A glutamate projects from a loop of our target, the DUF3168 domain-containing protein of Andreprevotia chitinilytica, beside a patch of nonpolar side chains. A 65-residue minibinder is modelled against this site. All structures and binding effects here are computed, and only experiments could confirm them.

Target: MNRLTELVAMLQAVVGEHVYPEVAPEGTPTPYATWQVISEVPENRLAGGACAWTFRIQVNVWAERFAEARSFADALVNVLPVAWCVSMRSSDRDEETTLYRQVLVLMTLDV

Starting binder: MSEYFKKLFKGMSSEEIFEKVKELLKEKGYKNEKDIERIAKVVVDYFENKEEEIAYAYLYWLFLN

Backbone model:
């Protein structure tokens, strides 16, 4: 199973069936999650063994309440395998939908 | 997984893959054309950059969900 498929499975375990790439269909009930690859940072190609391939994946967890979204994000962090790490967390609220979002930027060595 | 999509897209140009991905998204319930085009473009861009496994990952889980 590649890392992206593993990620989808972990997200489904936390938020349920509503997990989508990039953007969810209009009308998707909360809670739902979206994910996207935001960068690929290859291991340094120069000799010297600098770094491994690093994929940065943004995950967004959406819910009607702040505490609800935060709880799902915390649950995801709690179940992450050792191959994944959290490089950043943030939160905001979309004024148009009034939904609360938890943003997680995750890193893994491959996909 | 990737074998399924390789058969599906066999012989298709980037534009044909783009339209096919849009069709699949509509079948999965997407209705907003801007959103459909956003996802389809990401997939095609990965194919054009020879990162097919990432493109397949975007399609695989969407197809299974």
């Amino acid at each position: 199973m590649n890392r992206l498929t593993e990620l989808v499975a972990m997200l489904q375990a936390v938020v349920g069936e509503h997990v989508y790439p990039e953007v969810a269909p209009e009308g998707t009930p909360t809670p739902y999650a979206t994910w996207q690859v935001i960068s690929e940072v290859p291991e340094n190609r120069l000799a010297g063994g600098a770094c491994a391939w690093t994929f940065r994946i943004q995950v967004n967890v959406w819910a009607e309440r702040f505490a609800e979204a935060r709880s799902f994000a915390d649950a995801l962090v709690n179940v992450l395998p050792v191959a994944w790490c959290v490089s950043m967390r943030s939160s905001d609220r979309d004024e148009e939908t009034t939904l609360y979002r938890q943003v997680l930027v995750l890193m893994t060595l491959d996909v | 997984m990737s074998e399924y999509f390789k058969k599906l897209f066999k012989g298709m140009s980037s534009e044909e893959i783009f339209e096919k991905v849009k069709e699949l998204l509509k079948e999965k319930g997407y209705k907003n054309e801007k959103d459909i085009e956003r996802i389809a473009k990401v997939v095609v861009d990965y194919f054009e950059n020879k990162e097919e496994e990432i493109a397949y990952a975007y399609l695989y889980w969407l197809f299974l969900n």

That glutamate is target E22. Each trial mutates the parent sequence, meaning the best binder so far.

## Trial 1

Problem: Binder loop residue E51 lies near the like-charged target E40. On helix 4, I54 contacts target E40, F55 and V111, A57 meets target L4, and Y58 hydrogen-bonds to target E22 and the V37 backbone. What is the predicted effect of E51Q, I54F, A57K and Y58F?

Solution: Strongly negative. No reliable binding arrangement emerges. Losing the tyrosine hydroxyl or crowding the nonpolar patch may contribute.

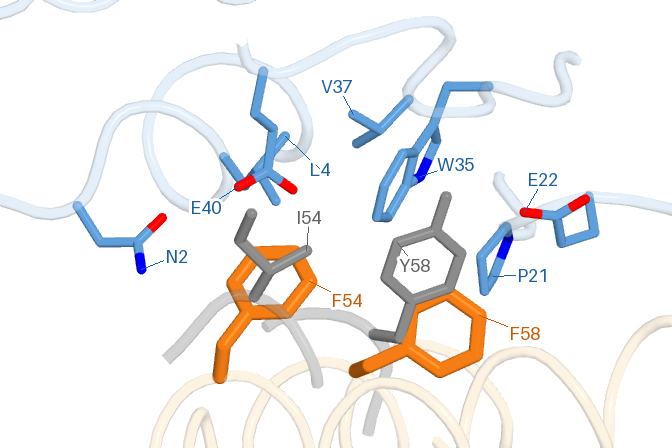
Y58F and I54F (old side chains gray, new orange) near target E22, W35, V37 and E40 (blue). Throughout, dashed lines are the polar contacts of just the one model drawn; the description keeps to bonds found in a majority of the models.

## Trial 2

Problem: Binder loop residue Y30 covers target V23, A24 and P25, while V42 on helix 3 grazes target E22. On helix 4, Y58 rests against target P21, E22 and W35, and L62 lacks steady contacts. Is Y30W, V42A, Y58R and L62T a predicted gain, loss or neutral combination?

Solution: A large loss. The binder's placement becomes uncertain, perhaps because both interface tyrosines are replaced.

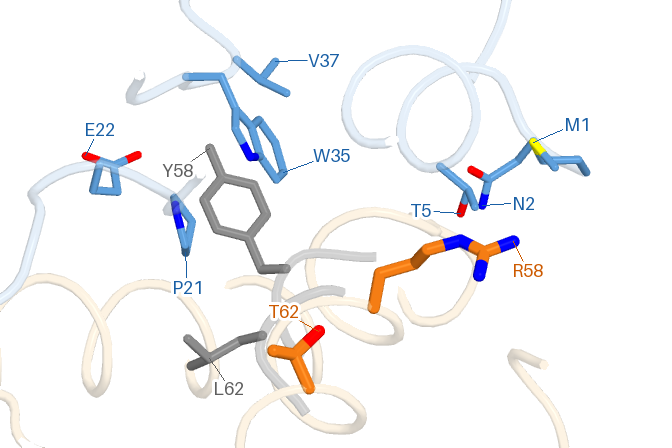
Y58R and L62T, overlaid on the parent pose, near target P21, E22 and W35.

## Trial 3

Problem: Y46 on binder helix 3 brushes target V37 and E40. E51 and I54 also face target E40, and Y58 bonds to target E22 and V37. What would you anticipate from Y46N, E51R, I54T and Y58P?

Solution: A predicted decline. R51 touches target E40 and T54 hydrogen-bonds to it, but N46 disengages and P58 reaches only target P21. Losing the tyrosine's bonds plausibly outweighs the additions.

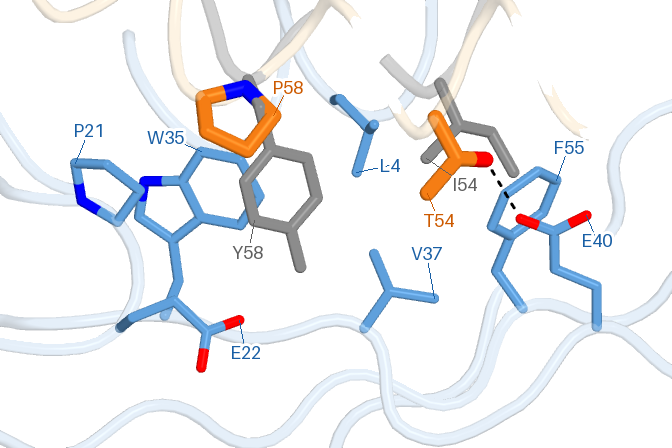
Y58P and I54T near target P21, E22, W35 and E40.

## Trial 4

Problem: R38 on binder helix 3 forms a salt bridge with target E22. Would R38K disrupt binding?

Solution: Yes, predicted binding weakens. K38 only skims target E22, although binder W61 gains a hydrogen bond to the target V19 backbone. Arginine's reach and broad charged tip apparently matter beyond charge alone.

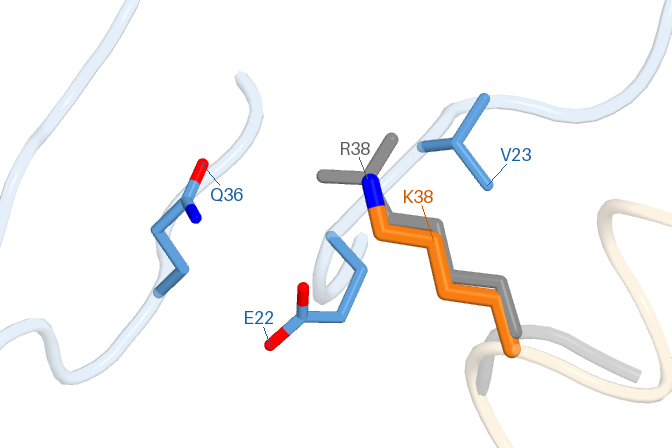
R38K beside target E22, V23 and Q36.

## Trial 5

Problem: V42 on binder helix 3 makes glancing contact with target E22. Is predicted binding lower or higher after V42A?

Solution: Higher, and V42A enters the parent sequence. A42 has no lasting target contact, while binder Y60 gains one with target V8. The smaller side chain may let the helices settle more comfortably.

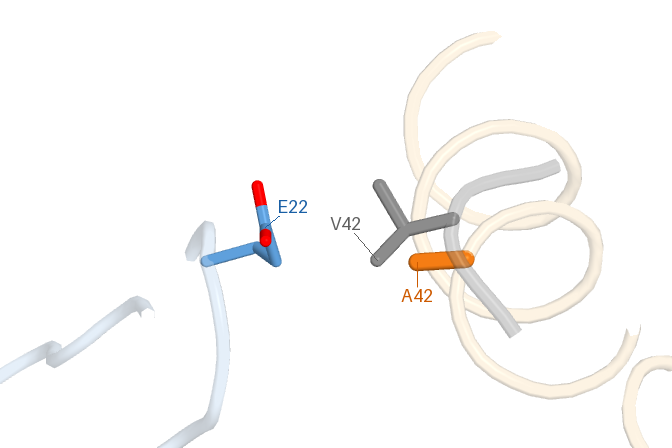
V42A beside target E22.

## Trial 6

Problem: Binder R38 still pairs with target E22. What is the computed effect of R38A?

Solution: Strongly negative. A38 loses touch with the target, binder I39 leaves target V23, and Y58 loses its bond to target V37. Despite new packing elsewhere, the salt bridge seems necessary to hold neighbouring contacts in place.

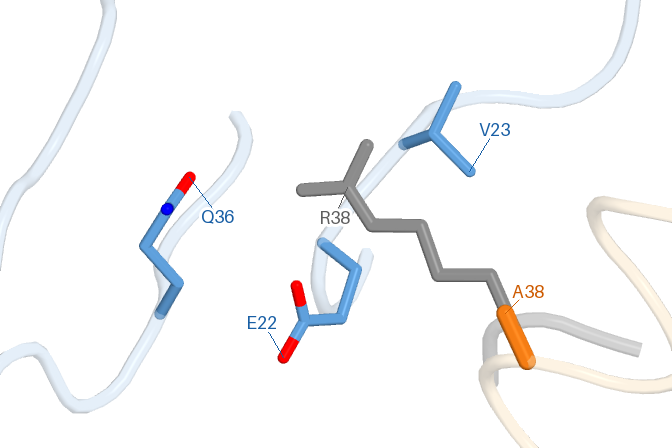
R38A near target E22, V23 and Q36.

## Trial 7

Problem: K28 on binder helix 2 brushes target P25, and E51 neighbours target E40. On helix 4, E53 meets target M1, and I54 target L4 and F55. How would you label K28R, E51I, E53L and I54P: gain, loss or neutral?

Solution: A large predicted loss. The binder shifts, bringing L53 onto target V37 and E40 and pulling D35 and I39 off target V23. Proline may distort helix 4 while removing a nonpolar anchor.

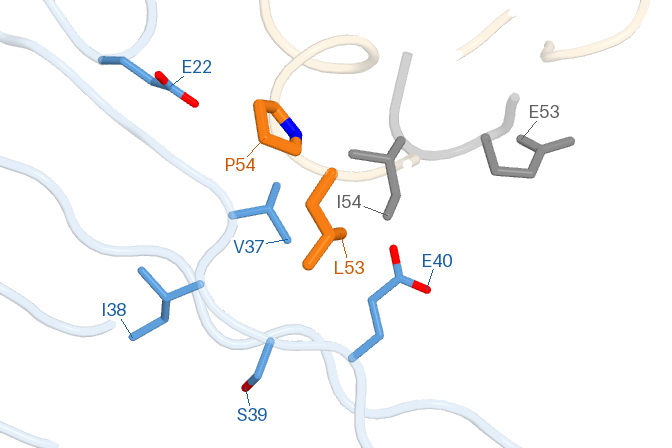
E53L and I54P near target E22, V37 and E40, with the old binder overlaid on the new pose.

## Trial 8

Problem: Binder Y30 hydrogen-bonds to the target V23 backbone. Along helix 4, E53 touches target M1, I54 target L4 and F55, and W61 target Y20 and P21. What would you expect from Y30W, E53F, I54Y and W61T?

Solution: A steep predicted decline, with no dependable model of the complex. Three enlarged side chains may fit poorly, though no single cause is isolated.

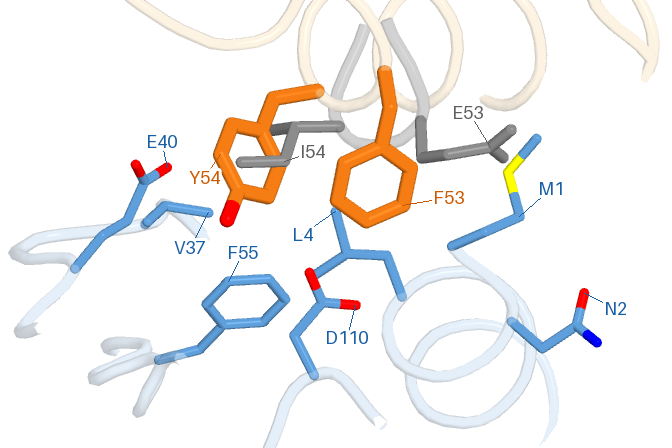
I54Y and E53F near target M1, L4 and F55.

## Trial 9

Problem: I39 on binder helix 3 nestles against target E22 and V23. Would I39V disrupt binding?

Solution: Yes, severely, in the prediction. V39 only grazes target P21, E22 and V23. Valine is one carbon smaller, which probably leaves the packing too loose.

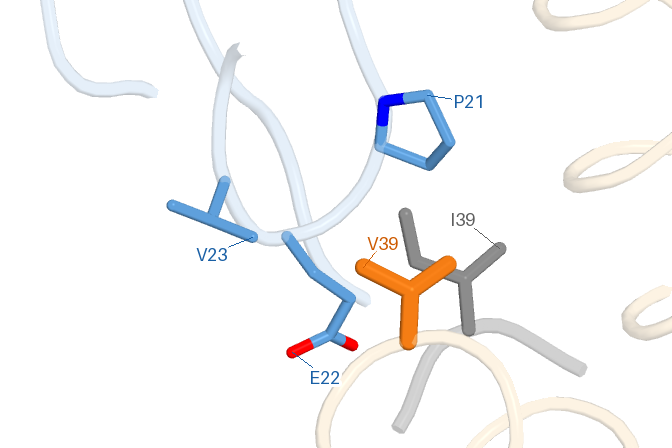
I39V beside target P21, E22 and V23.

## Trial 10

Problem: Binder R38 pairs with target E22, and E51 neighbours target E40. On helix 4, A57 contacts target M1 and L4, while L64 skims target V8 and Q12. Is predicted binding lower or higher after R38S, E51M, A57Y and L64F?

Solution: Much lower, and the binder cannot be placed with confidence. Removing the salt bridge is a likely contributor, given the single mutations at 38.

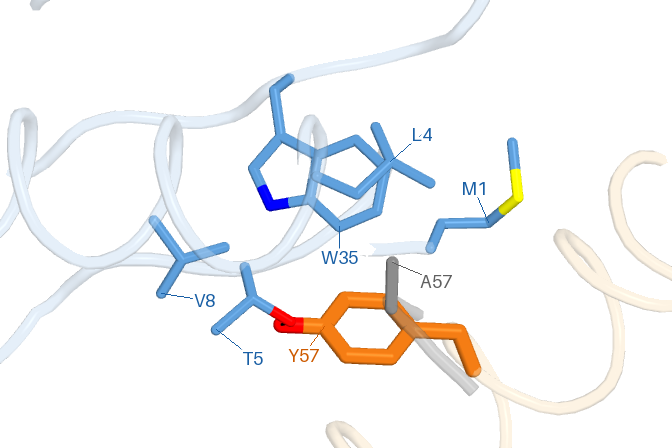
A57Y near target M1, L4 and W35.

## Trial 11

Problem: D35 on binder helix 3 touches target V23, and W61 lies against target Y20 and P21. The binder's loop residue N32 and helix 4 residue L62 lack steady partners. What is the predicted effect of N32K, D35N, W61F and L62T?

Solution: Positive. All four join the parent sequence. K32 forms a salt bridge with target E96 and a backbone hydrogen bond to target E26, which N35 also bonds. F61 settles among target T5, V8, P21 and W35, and T62 brushes P21. Binder K31 and K34 newly engage target E26 and E96, respectively. Better charge matching and a better-fitting ring may both help.

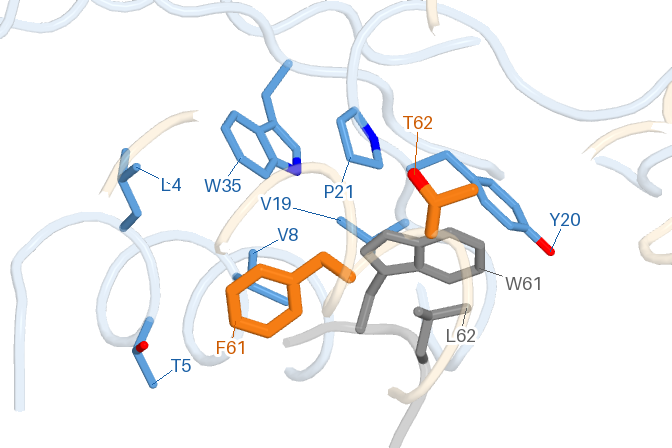
W61F and L62T near target T5, V8, P21 and W35.

## Trial 12

Problem: K26 on binder helix 2 has no regular target partner. Is K26R a gain, a loss or neutral?

Solution: Neutral, as computed, so the parent sequence keeps lysine. R26 also stays clear of the target, which probably explains the indifference.

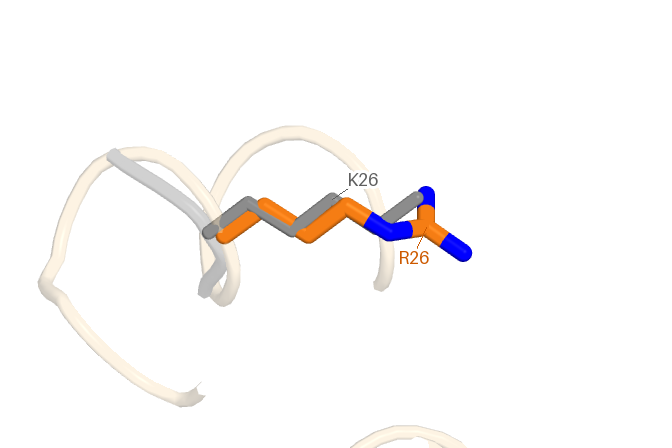
K26R, with no target residue near enough to draw.

## Trial 13

Problem: Binder Y46 now hydrogen-bonds to the target V37 backbone. The binder's K10 and K50, in loops, and L24, on helix 2, make no sustained target contact. What would you anticipate from K10A, L24M, Y46F and K50G?

Solution: A predicted improvement, and all four are carried forward. F46 leans on target V37, and A42 now meets target E22. Nonpolar packing may suit this spot better than a hydroxyl, though the other three, still off the interface, could act through the fold.

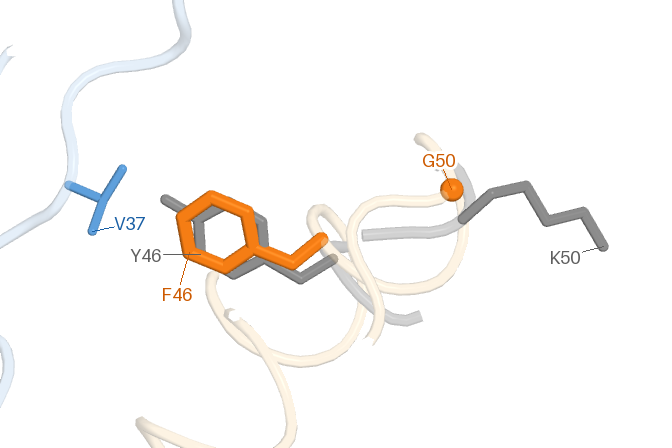
Y46F and K50G, with target V37.

## Trial 14

Problem: Binder Y30 bonds to target V23, and R38 to target E22 and Q36. F46 and I54 share target V37, with I54 also reaching target F55. Would Y30E, R38L, F46G and I54A disrupt binding?

Solution: Yes, predicted binding falls sharply, and no credible docking remains. Stripping polar and nonpolar anchors together is the likely cause.

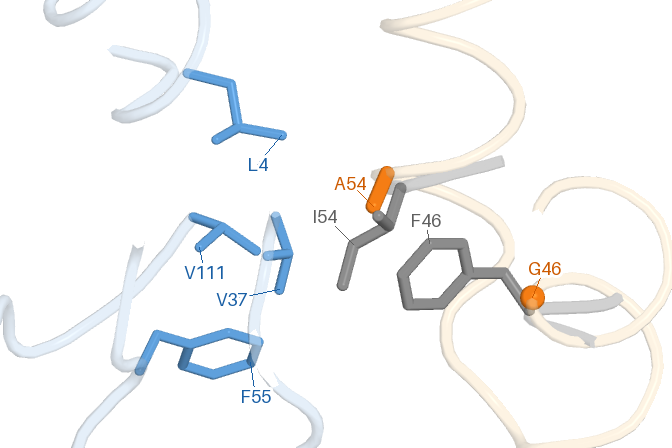
I54A and F46G, overlaid on the parent pose, near target V37 and F55.

## Trial 15

Problem: Binder A42 contacts target E22, and T62 grazes target P21. I17 on helix 2 and L59 on helix 4 lack stable target contacts. Is predicted binding lower or higher after I17V, A42T, L59V and T62L?

Solution: Much lower. T42 and L62 pack against those same partners, but R38 loses its packing and backbone bond with target E22, and I39 leaves target V23. Branched threonine may crowd position 42, as valine perhaps does, although the other mutations could contribute.

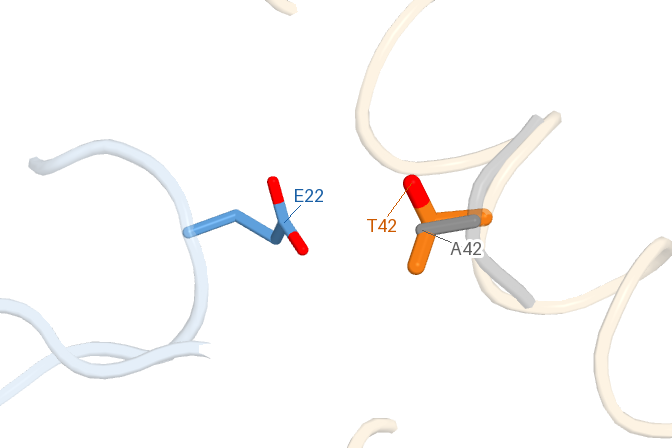
A42T beside target E22.

## Trial 16

Problem: The binder's terminal M1 skims target T5, while Y30 bonds to target V23, N35 to target E26, and R38 to target E22 and Q36. What is the predicted effect of M1S, Y30L, N35V and R38Y?

Solution: Strongly negative. The complex has no trustworthy geometry, probably because much of the hydrogen-bond network along the target loop is removed.

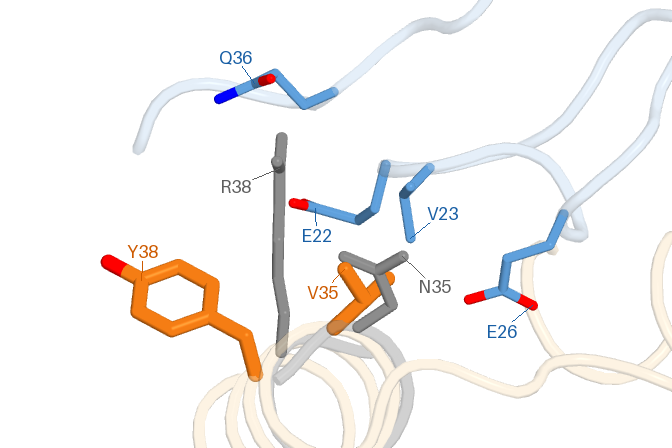
R38Y and N35V, overlaid on the parent pose, near target E22, V23, E26 and Q36.

## Trial 17

Problem: Binder loop residue K31 hydrogen-bonds through its backbone to target E26. Would you label K31P a gain, a loss or neutral?

Solution: A predicted loss. P31 touches target E26 without bonding, K32 loses its backbone bond there too, and A42 leaves target E22. Proline lacks an amide hydrogen to donate, which likely explains the cost.

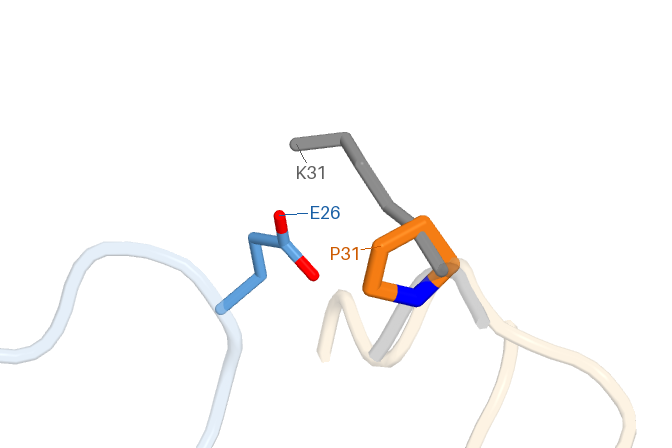
K31P beside target E26.

## What this target wants

The best design comes from trial 13 and carries K10A, L24M, N32K, D35N, V42A, Y46F, K50G, W61F and L62T. It is predicted to bind far better than the start, through a confidently modelled interface.

Final binder: MSEYFKKLFAGMSSEEIFEKVKEMLKEKGYKKEKNIERIAKAVVDFFENGEEEIAYAYLYFTFLN

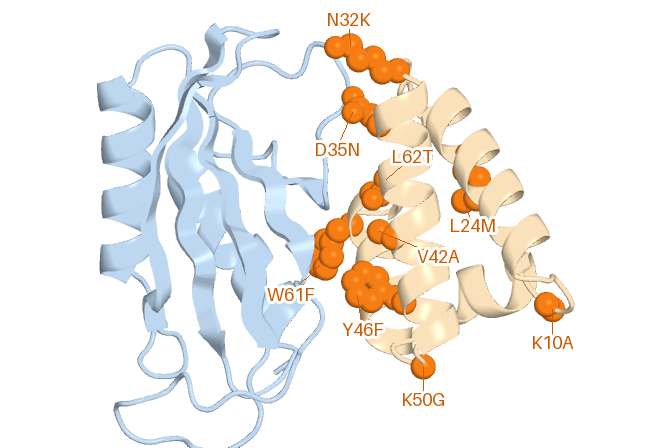
The final complex, with the target pale blue, the binder pale orange and mutated side chains as orange spheres.

Around target E22 and V23, the predictions favor arginine at binder position 38, isoleucine at 39 and a small alanine at 42. Single mutations support each choice.

The other preferences rest largely on contacts and grouped mutations. Binder Y30 and Y58 combine ring packing with hydrogen bonds, while K32 and N35 complement the acidic target E26 and E96. Nonpolar F46 and I54 cover target V37, and F61 fits against target V8, P21 and W35.

The predictions argue against shortening binder R38 or I39, branching at 42, replacing the interface tyrosines, and placing proline at 31, where the backbone bonds to the target.